Biochemist: The site's most distinctive residue is a leucine in the middle of a greasy helical face, flanked by polar side chains. The target is RNase P/RNase MRP subunit p30 from Pseudoxanthomonas.

Target sequence: MNGKKPATPRPDRGYLITEDSQRQLRRMAEQFQLAAVLIAPRSAQDDTIRIPVHVLPVTELLYDHARHLRRILNTAHHIFLDGKQR

Starting minibinder: MEEAFLSPSARRFLESFKEGLKQYFKGLKGKSKEERKKEMEKYAEKIKKTFGPGLSPAMIRIIDELLAEVFAEL

Predicted starting complex, target first:
């Protein structure tokens, strides 16, 4: 345990994710944006058109994304720990 | 639709939203088929003008395909 030193905080802290995890994050972000665009209230420009939105598919989407995000975070943490930062 | 881009839950959401669009535009009271299609065209134009600048080409294509499917059923 001799090499650990944050002499200057030139970010010695971080996480590495795989390229596959990065692609998953990008796809999830795009799916969030797509859903938000479709559901967004048009209060500023179009209050007269209201598309019915079923709550269950929205909650399933959010639930699945939260689960995927947690998996990616756990994998990133696991990769960083296996990098033997100990 | 570009199914390789979408997760299963995202696909189910889009199918549900598509049905909501059909319900709304088919249910416009006192409107002919031609009038409903014109209202749908106004909606499609507005959503693309309002939100299009912030969307990726893949997302715009998904929206276009979804709207075209609804439009064909009006």
């Amino acid at each position: 345990m001799n090499g650990k030193k944050p002499a200057t905080p030139r970010p010695d802290r971080g996480y590495l994710i795989t390229e596959d995890s990065q692609r998953q994050l990008r796809r999830m972000a795009e799916q969030f944006q797509l859903a938000a665009v479709l559901i967004a209230p048009r209060s500023a420009q179009d209050d007269t058109i209201r598309i019915p939105v079923h709550v269950l598919p929205v909650t399933e989407l959010l639930y699945d994304h939260a689960r995927h995000l947690r998996r990616i975070l756990n994998t990133a943490h696991h990769i960083f720990l296996d990098g033997k930062q100990r | 639709m570009e199914e390789a881009f979408l997760s299963p839950s995202a696909r189910r959401f889009l199918e549900s939203f598509k049905e909501g669009l059909k319900q709304y535009f088919k249910g416009l009271k006192g409107k002919s088929k031609e009038e409903r299609k014109k209202e749908m065209e106004k909606y499609a134009e507005k959503i693309k003008k309002t939100f299009g600048p912030g969307l990726s080409p893949a997302m715009i294509r998904i929206i276009d395909e979804l709207l075209a499917e609804v439009f064909a059923e009006l």

Structural biologist: That is target Leu34, and the face continues through Leu38 toward a loop bearing Ile51. Every structure and binding verdict here comes from computation, not experiment.

Biochemist: Binder Phe17 packs against target Leu38, Ile51 and Val53, while Ile47 grazes Val37, Leu38 and Arg42. Is glutamine in place of Phe17, with tryptophan in place of Ile47, an upgrade?

Structural biologist: No, a large predicted downgrade. Gln17 hydrogen-bonds to the Leu38 backbone but loses Ile51 and Val53, and Trp47 lies against Val37 and Arg42. Lost hydrophobic contact or added bulk could be responsible.

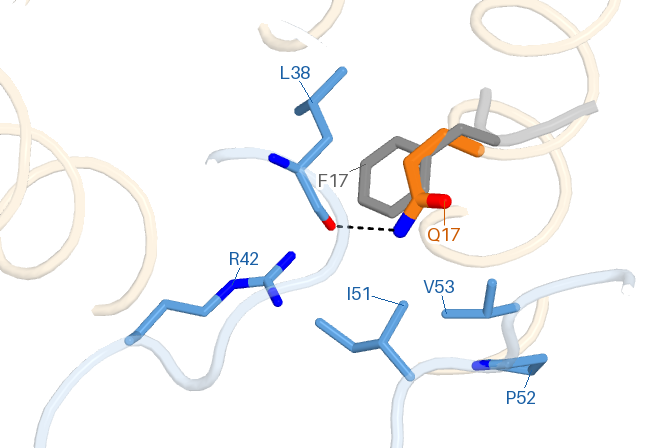
Glutamine in place of Phe17 near Leu38, Ile51 and Val53, with the old side chain gray, the new orange and target residues blue. Dashes in these pictures mark polar contacts in a single prediction; the text counts only contacts that most of the models share.

Biochemist: Binder Arg12 forms a salt bridge with target Glu60. Would you keep or drop isoleucine in its place?

Structural biologist: Either way; predicted binding doesn't shift. Ile12 only brushes target Pro57, so the bridge seems dispensable.

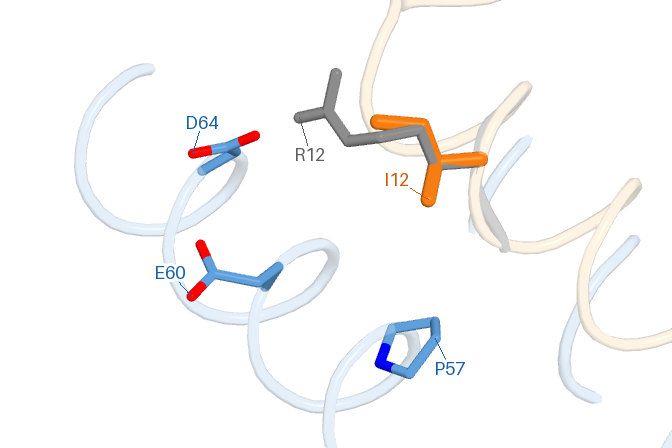
Isoleucine in place of Arg12, near target Pro57 and Glu60.

Biochemist: Binder Ser7 hydrogen-bonds to target Gln31. Would proline in its place, with leucine in place of the lightly engaged Ile47, be a step backward?

Structural biologist: No, the prediction is more like standing still. Pro7 rests on Gln31 and Leu47 on target Val37. Gains and losses elsewhere may cancel.

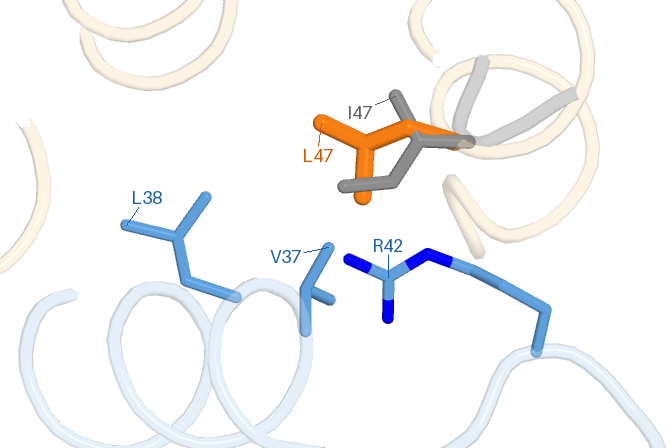
Leucine in place of Ile47, near target Val37, Leu38 and Arg42.

Biochemist: Binder Tyr43 touches target Ile49, and Leu55 touches Gln33 and Val37. What is the effect of serine in place of Tyr43 and histidine in place of Leu55?

Structural biologist: Strongly negative for predicted affinity. Ser43 makes no lasting contact, and His55 hydrogen-bonds to Gln33 but leaves Val37. Both give up nonpolar packing, the likely cost.

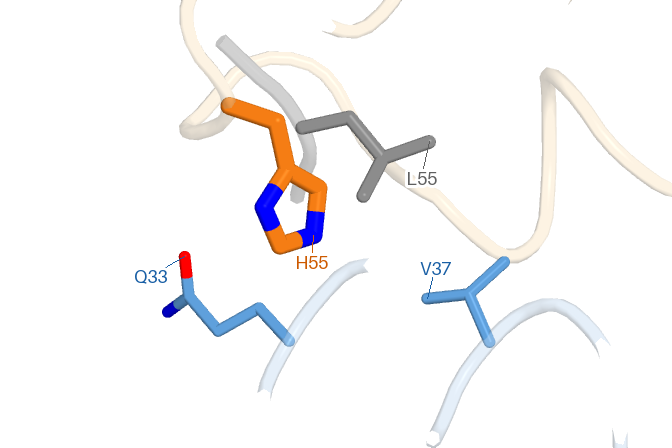
Histidine in place of Leu55, near target Gln33 and Val37.

Biochemist: Binder Leu21 shares target Ile51 with Phe17. Does a mutant with leucine in place of Phe17 and arginine in place of Leu21 hold on more tightly?

Structural biologist: Seemingly not; its modelled grip loosens greatly. No reliable binding pose emerges, so contacts can't explain it, though a charge beside Ile51 is a plausible problem.

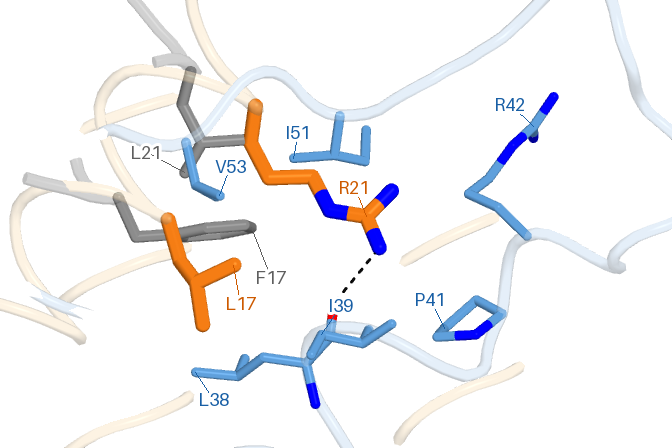
Leucine and arginine in place of Phe17 and Leu21, near target Leu38, Ile51 and Val53.

Biochemist: Binder Leu14 sits against target Leu34. Claim: serine in place of Leu14, with isoleucine in place of Phe17 in the Leu38 patch, beats the baseline. Agree?

Structural biologist: Disagree; it is predicted to bind worse. Ser14 loses Leu34, and Ile17 retains Leu38 and Val53 but not Ile51. Either smaller side chain may leave a gap.

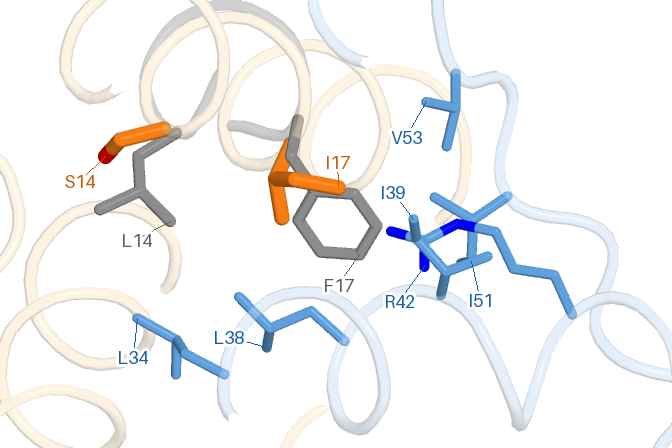
Serine and isoleucine in place of Leu14 and Phe17, near target Leu34, Leu38 and Ile51.

Biochemist: Binder Phe5 covers target Arg27, Glu30 and Gln31, and Ser16 touches Pro57. Is lysine in place of Phe5, with asparagine in place of Ser16, an upgrade?

Structural biologist: No, a computed downgrade. Lys5 retains only a backbone hydrogen bond to Gln31, while Asn16 adds target Val53 and His54. Lysine near Arg27 might be unfavorable, but neither mutation is isolated.

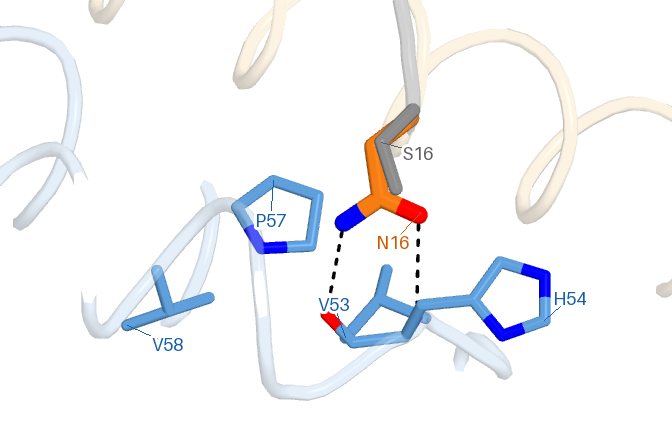
Asparagine in place of Ser16, near target Val53, His54 and Pro57.

Biochemist: What about glutamine alone in place of Phe5, on that same polar patch: keep or drop?

Structural biologist: Either way; modelled binding holds level. Gln5 keeps the backbone bond and hydrogen-bonds to target Arg27, perhaps compensating for the ring.

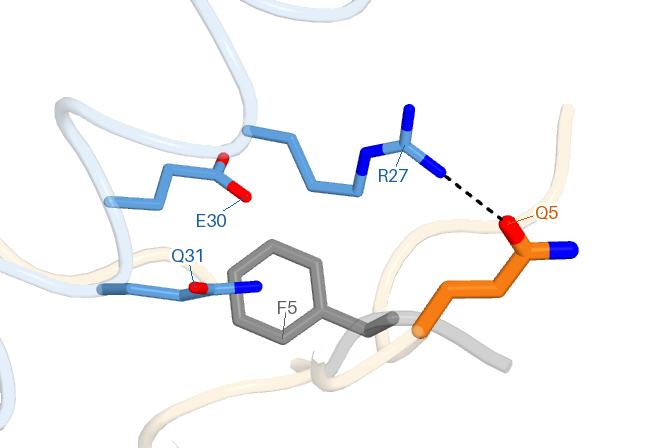
Glutamine in place of Phe5, near target Arg27, Glu30 and Gln31.

Biochemist: Would phenylalanine in place of Leu14, against target Leu34, be a step backward?

Structural biologist: Yes, predicted binding worsens. Phe14 reaches Leu38 too, but binder Ser9 loses target Leu61. The rigid ring may nudge the helix out of position.

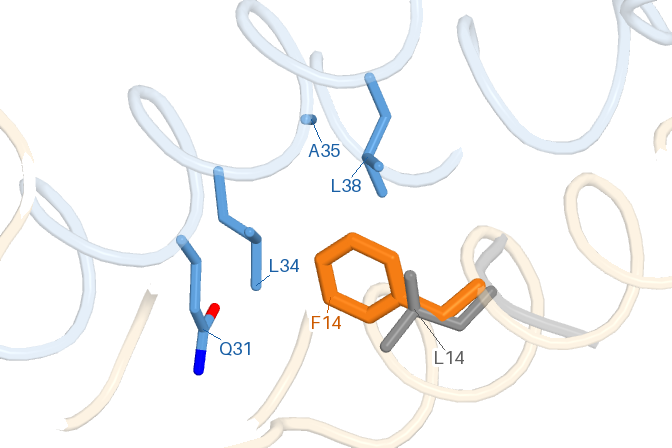
Phenylalanine in place of Leu14, near target Leu34 and Leu38.

Biochemist: Binder Phe51 lies on target Val37. What is the effect of methionine in place of both Phe51 and Leu14, the partner of target Leu34?

Structural biologist: Null, by the prediction. Met14 touches Leu34 and Leu38, while Met51 only skims Val37. Flexible methionine may fit at position 14 where a ring doesn't.

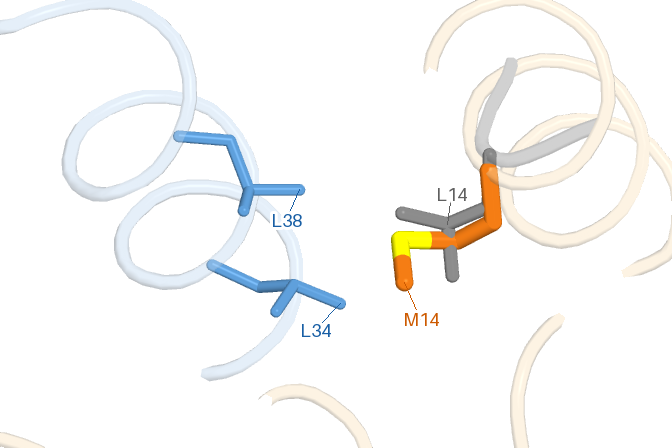
Methionine in place of Leu14, near target Leu34 and Leu38.

Biochemist: Binder Ala10 touches only target Gln31. With methionine in its place, does the binder hold on more tightly?

Structural biologist: Seemingly yes, in the model, and this mutant becomes the baseline. Met10 contacts Gln31, Leu34, Ala35 and Leu61, probably filling a largely hydrophobic hollow that alanine leaves empty.

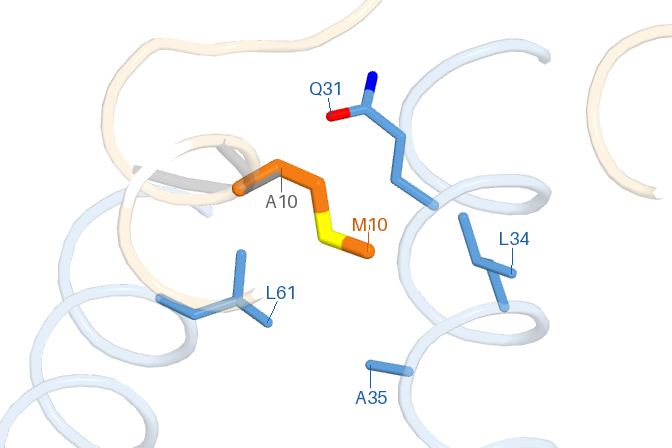
Methionine in place of Ala10, near target Gln31, Leu34, Ala35 and Leu61.

Biochemist: Binder Gly20 hardly meets target Ile51 and Pro52, and Ile63 touches Leu34. Claim: serine in place of Gly20, with leucine in place of Ile63, beats the baseline. Agree?

Structural biologist: Agree, it is predicted to bind better, and both mutations carry forward. Ser20 hydrogen-bonds to the Pro52 backbone, and Leu63 stays on Leu34. Anchoring the loop or improving helix packing could explain it; the credit can't be divided.

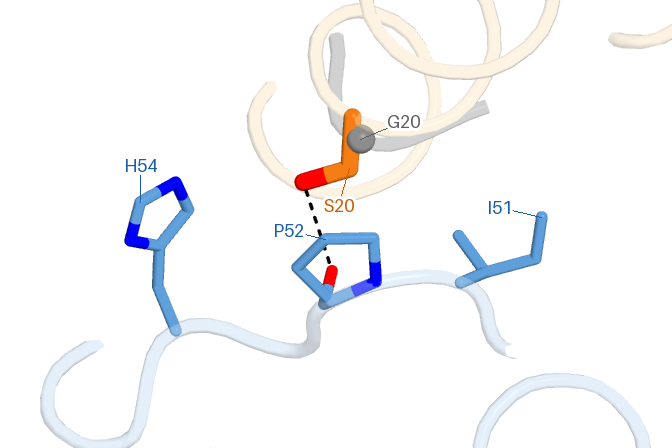
Serine in place of Gly20, near target Ile51, Pro52 and His54.

Biochemist: Binder Phe17 still spans target Leu38, Ile51 and Val53, and Ile47 now rests on Arg42. Is histidine in place of both an upgrade?

Structural biologist: No, more of a predicted sidegrade. His17 packs against Leu38 and bonds to its backbone; His47 does likewise with target Val37. Gln17 makes similar contacts in a mutant that fares far worse, so the ring, the partner mutation or the newer baseline may make the difference.

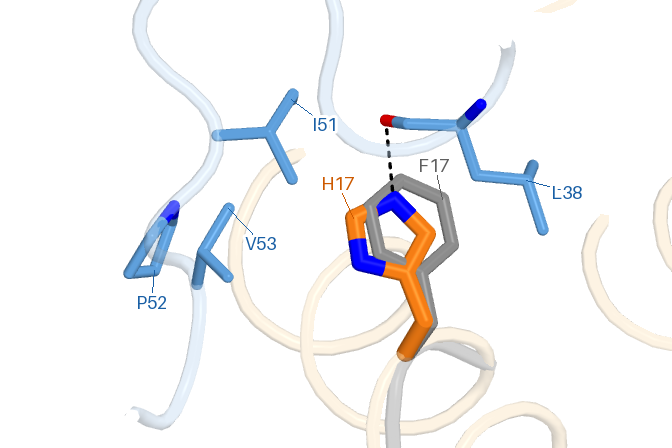
Histidine in place of Phe17, near target Leu38, Ile51 and Val53.

Biochemist: Binder Ser56 now touches target Glu30. Keep or drop alanine in its place?

Structural biologist: Either way; computed binding stays put. Ala56 preserves the contact, so the hydroxyl seems unnecessary.

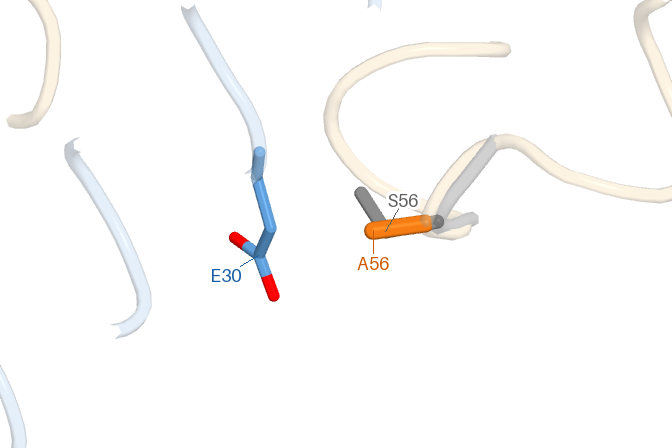
Alanine in place of Ser56, beside target Glu30.

Biochemist: Binder Arg36 has no stable contact with the target. Would lysine in its place be a step backward?

Structural biologist: No, predicted binding stands still. Lys36 also stays off the interface. Binder Lys46 loses a salt bridge to target Asp46, apparently at little cost.

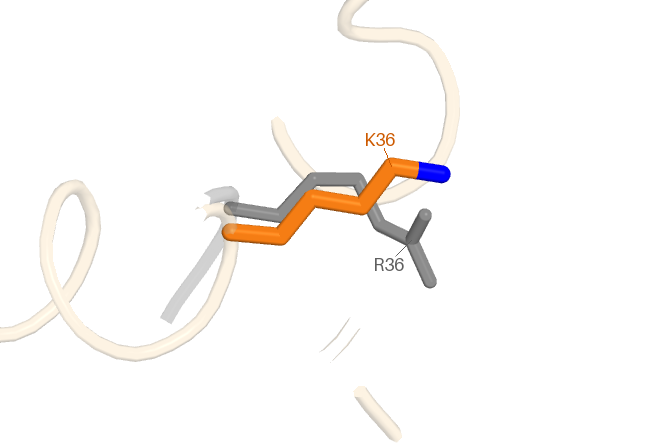
Lysine in place of Arg36, with no target residue close enough to draw.

Biochemist: Binder Phe13 contacts target Ala35, Leu38, Ile39, Pro57 and Val58. What is the effect of alanine in its place, with glycine in place of Ser56 beside target Glu30?

Structural biologist: Negative for predicted affinity. Ala13 retains only Pro57, and Gly56 leaves Glu30. The vacated pocket is the likelier cause, though glycine may contribute.

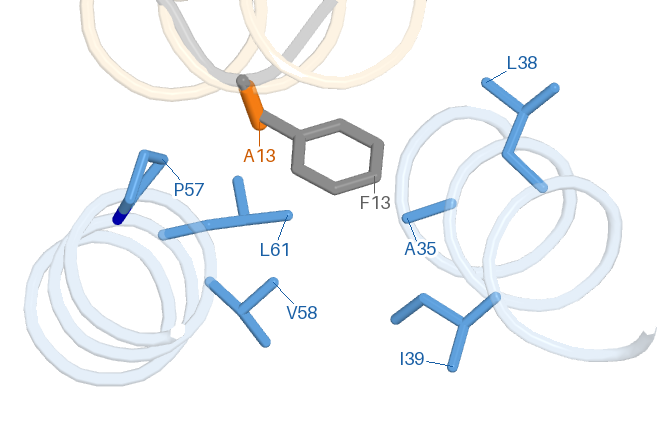
Alanine in place of Phe13, near target Ala35, Leu38, Ile39, Pro57 and Val58.

Biochemist: Which design comes out best?

Structural biologist: The one with Met10, Ser20 and Leu63. It has a confidently modelled interface and is predicted to bind far better than the start.

Final sequence: MEEAFLSPSMRRFLESFKESLKQYFKGLKGKSKEERKKEMEKYAEKIKKTFGPGLSPAMIRILDELLAEVFAEL

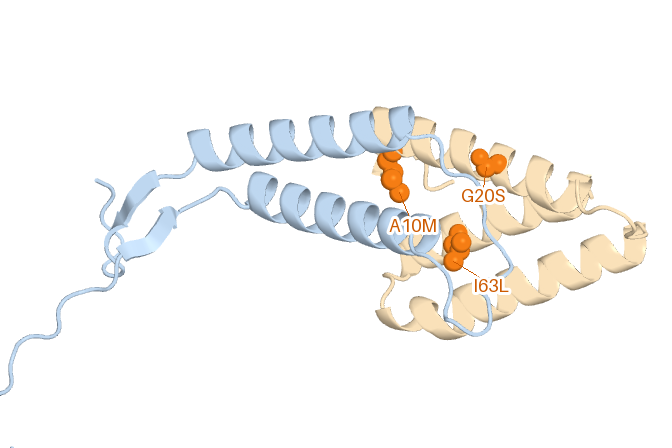
The final complex, with the target pale blue, the binder pale orange and the changed side chains as orange spheres.

Biochemist: So what does this target want?

Structural biologist: The predictions favor hydrophobic coverage from the binder's first helix: methionine at 10 between target Leu34 and Leu61, phenylalanine at 13, a ring at 17 against Leu38, and leucine at 21 on Ile51. They also favor serine at 20, bonding to the target loop, together with leucine at 63. Binder positions 5, 12, 36 and 56 tolerate some change.

Avoid phenylalanine at 14, where leucine or methionine seems to fit. On the weaker evidence of paired mutations, also avoid shrinking Phe13 or Leu14, putting a charge at 21, or trading Tyr43 and Leu55 for smaller or more polar residues.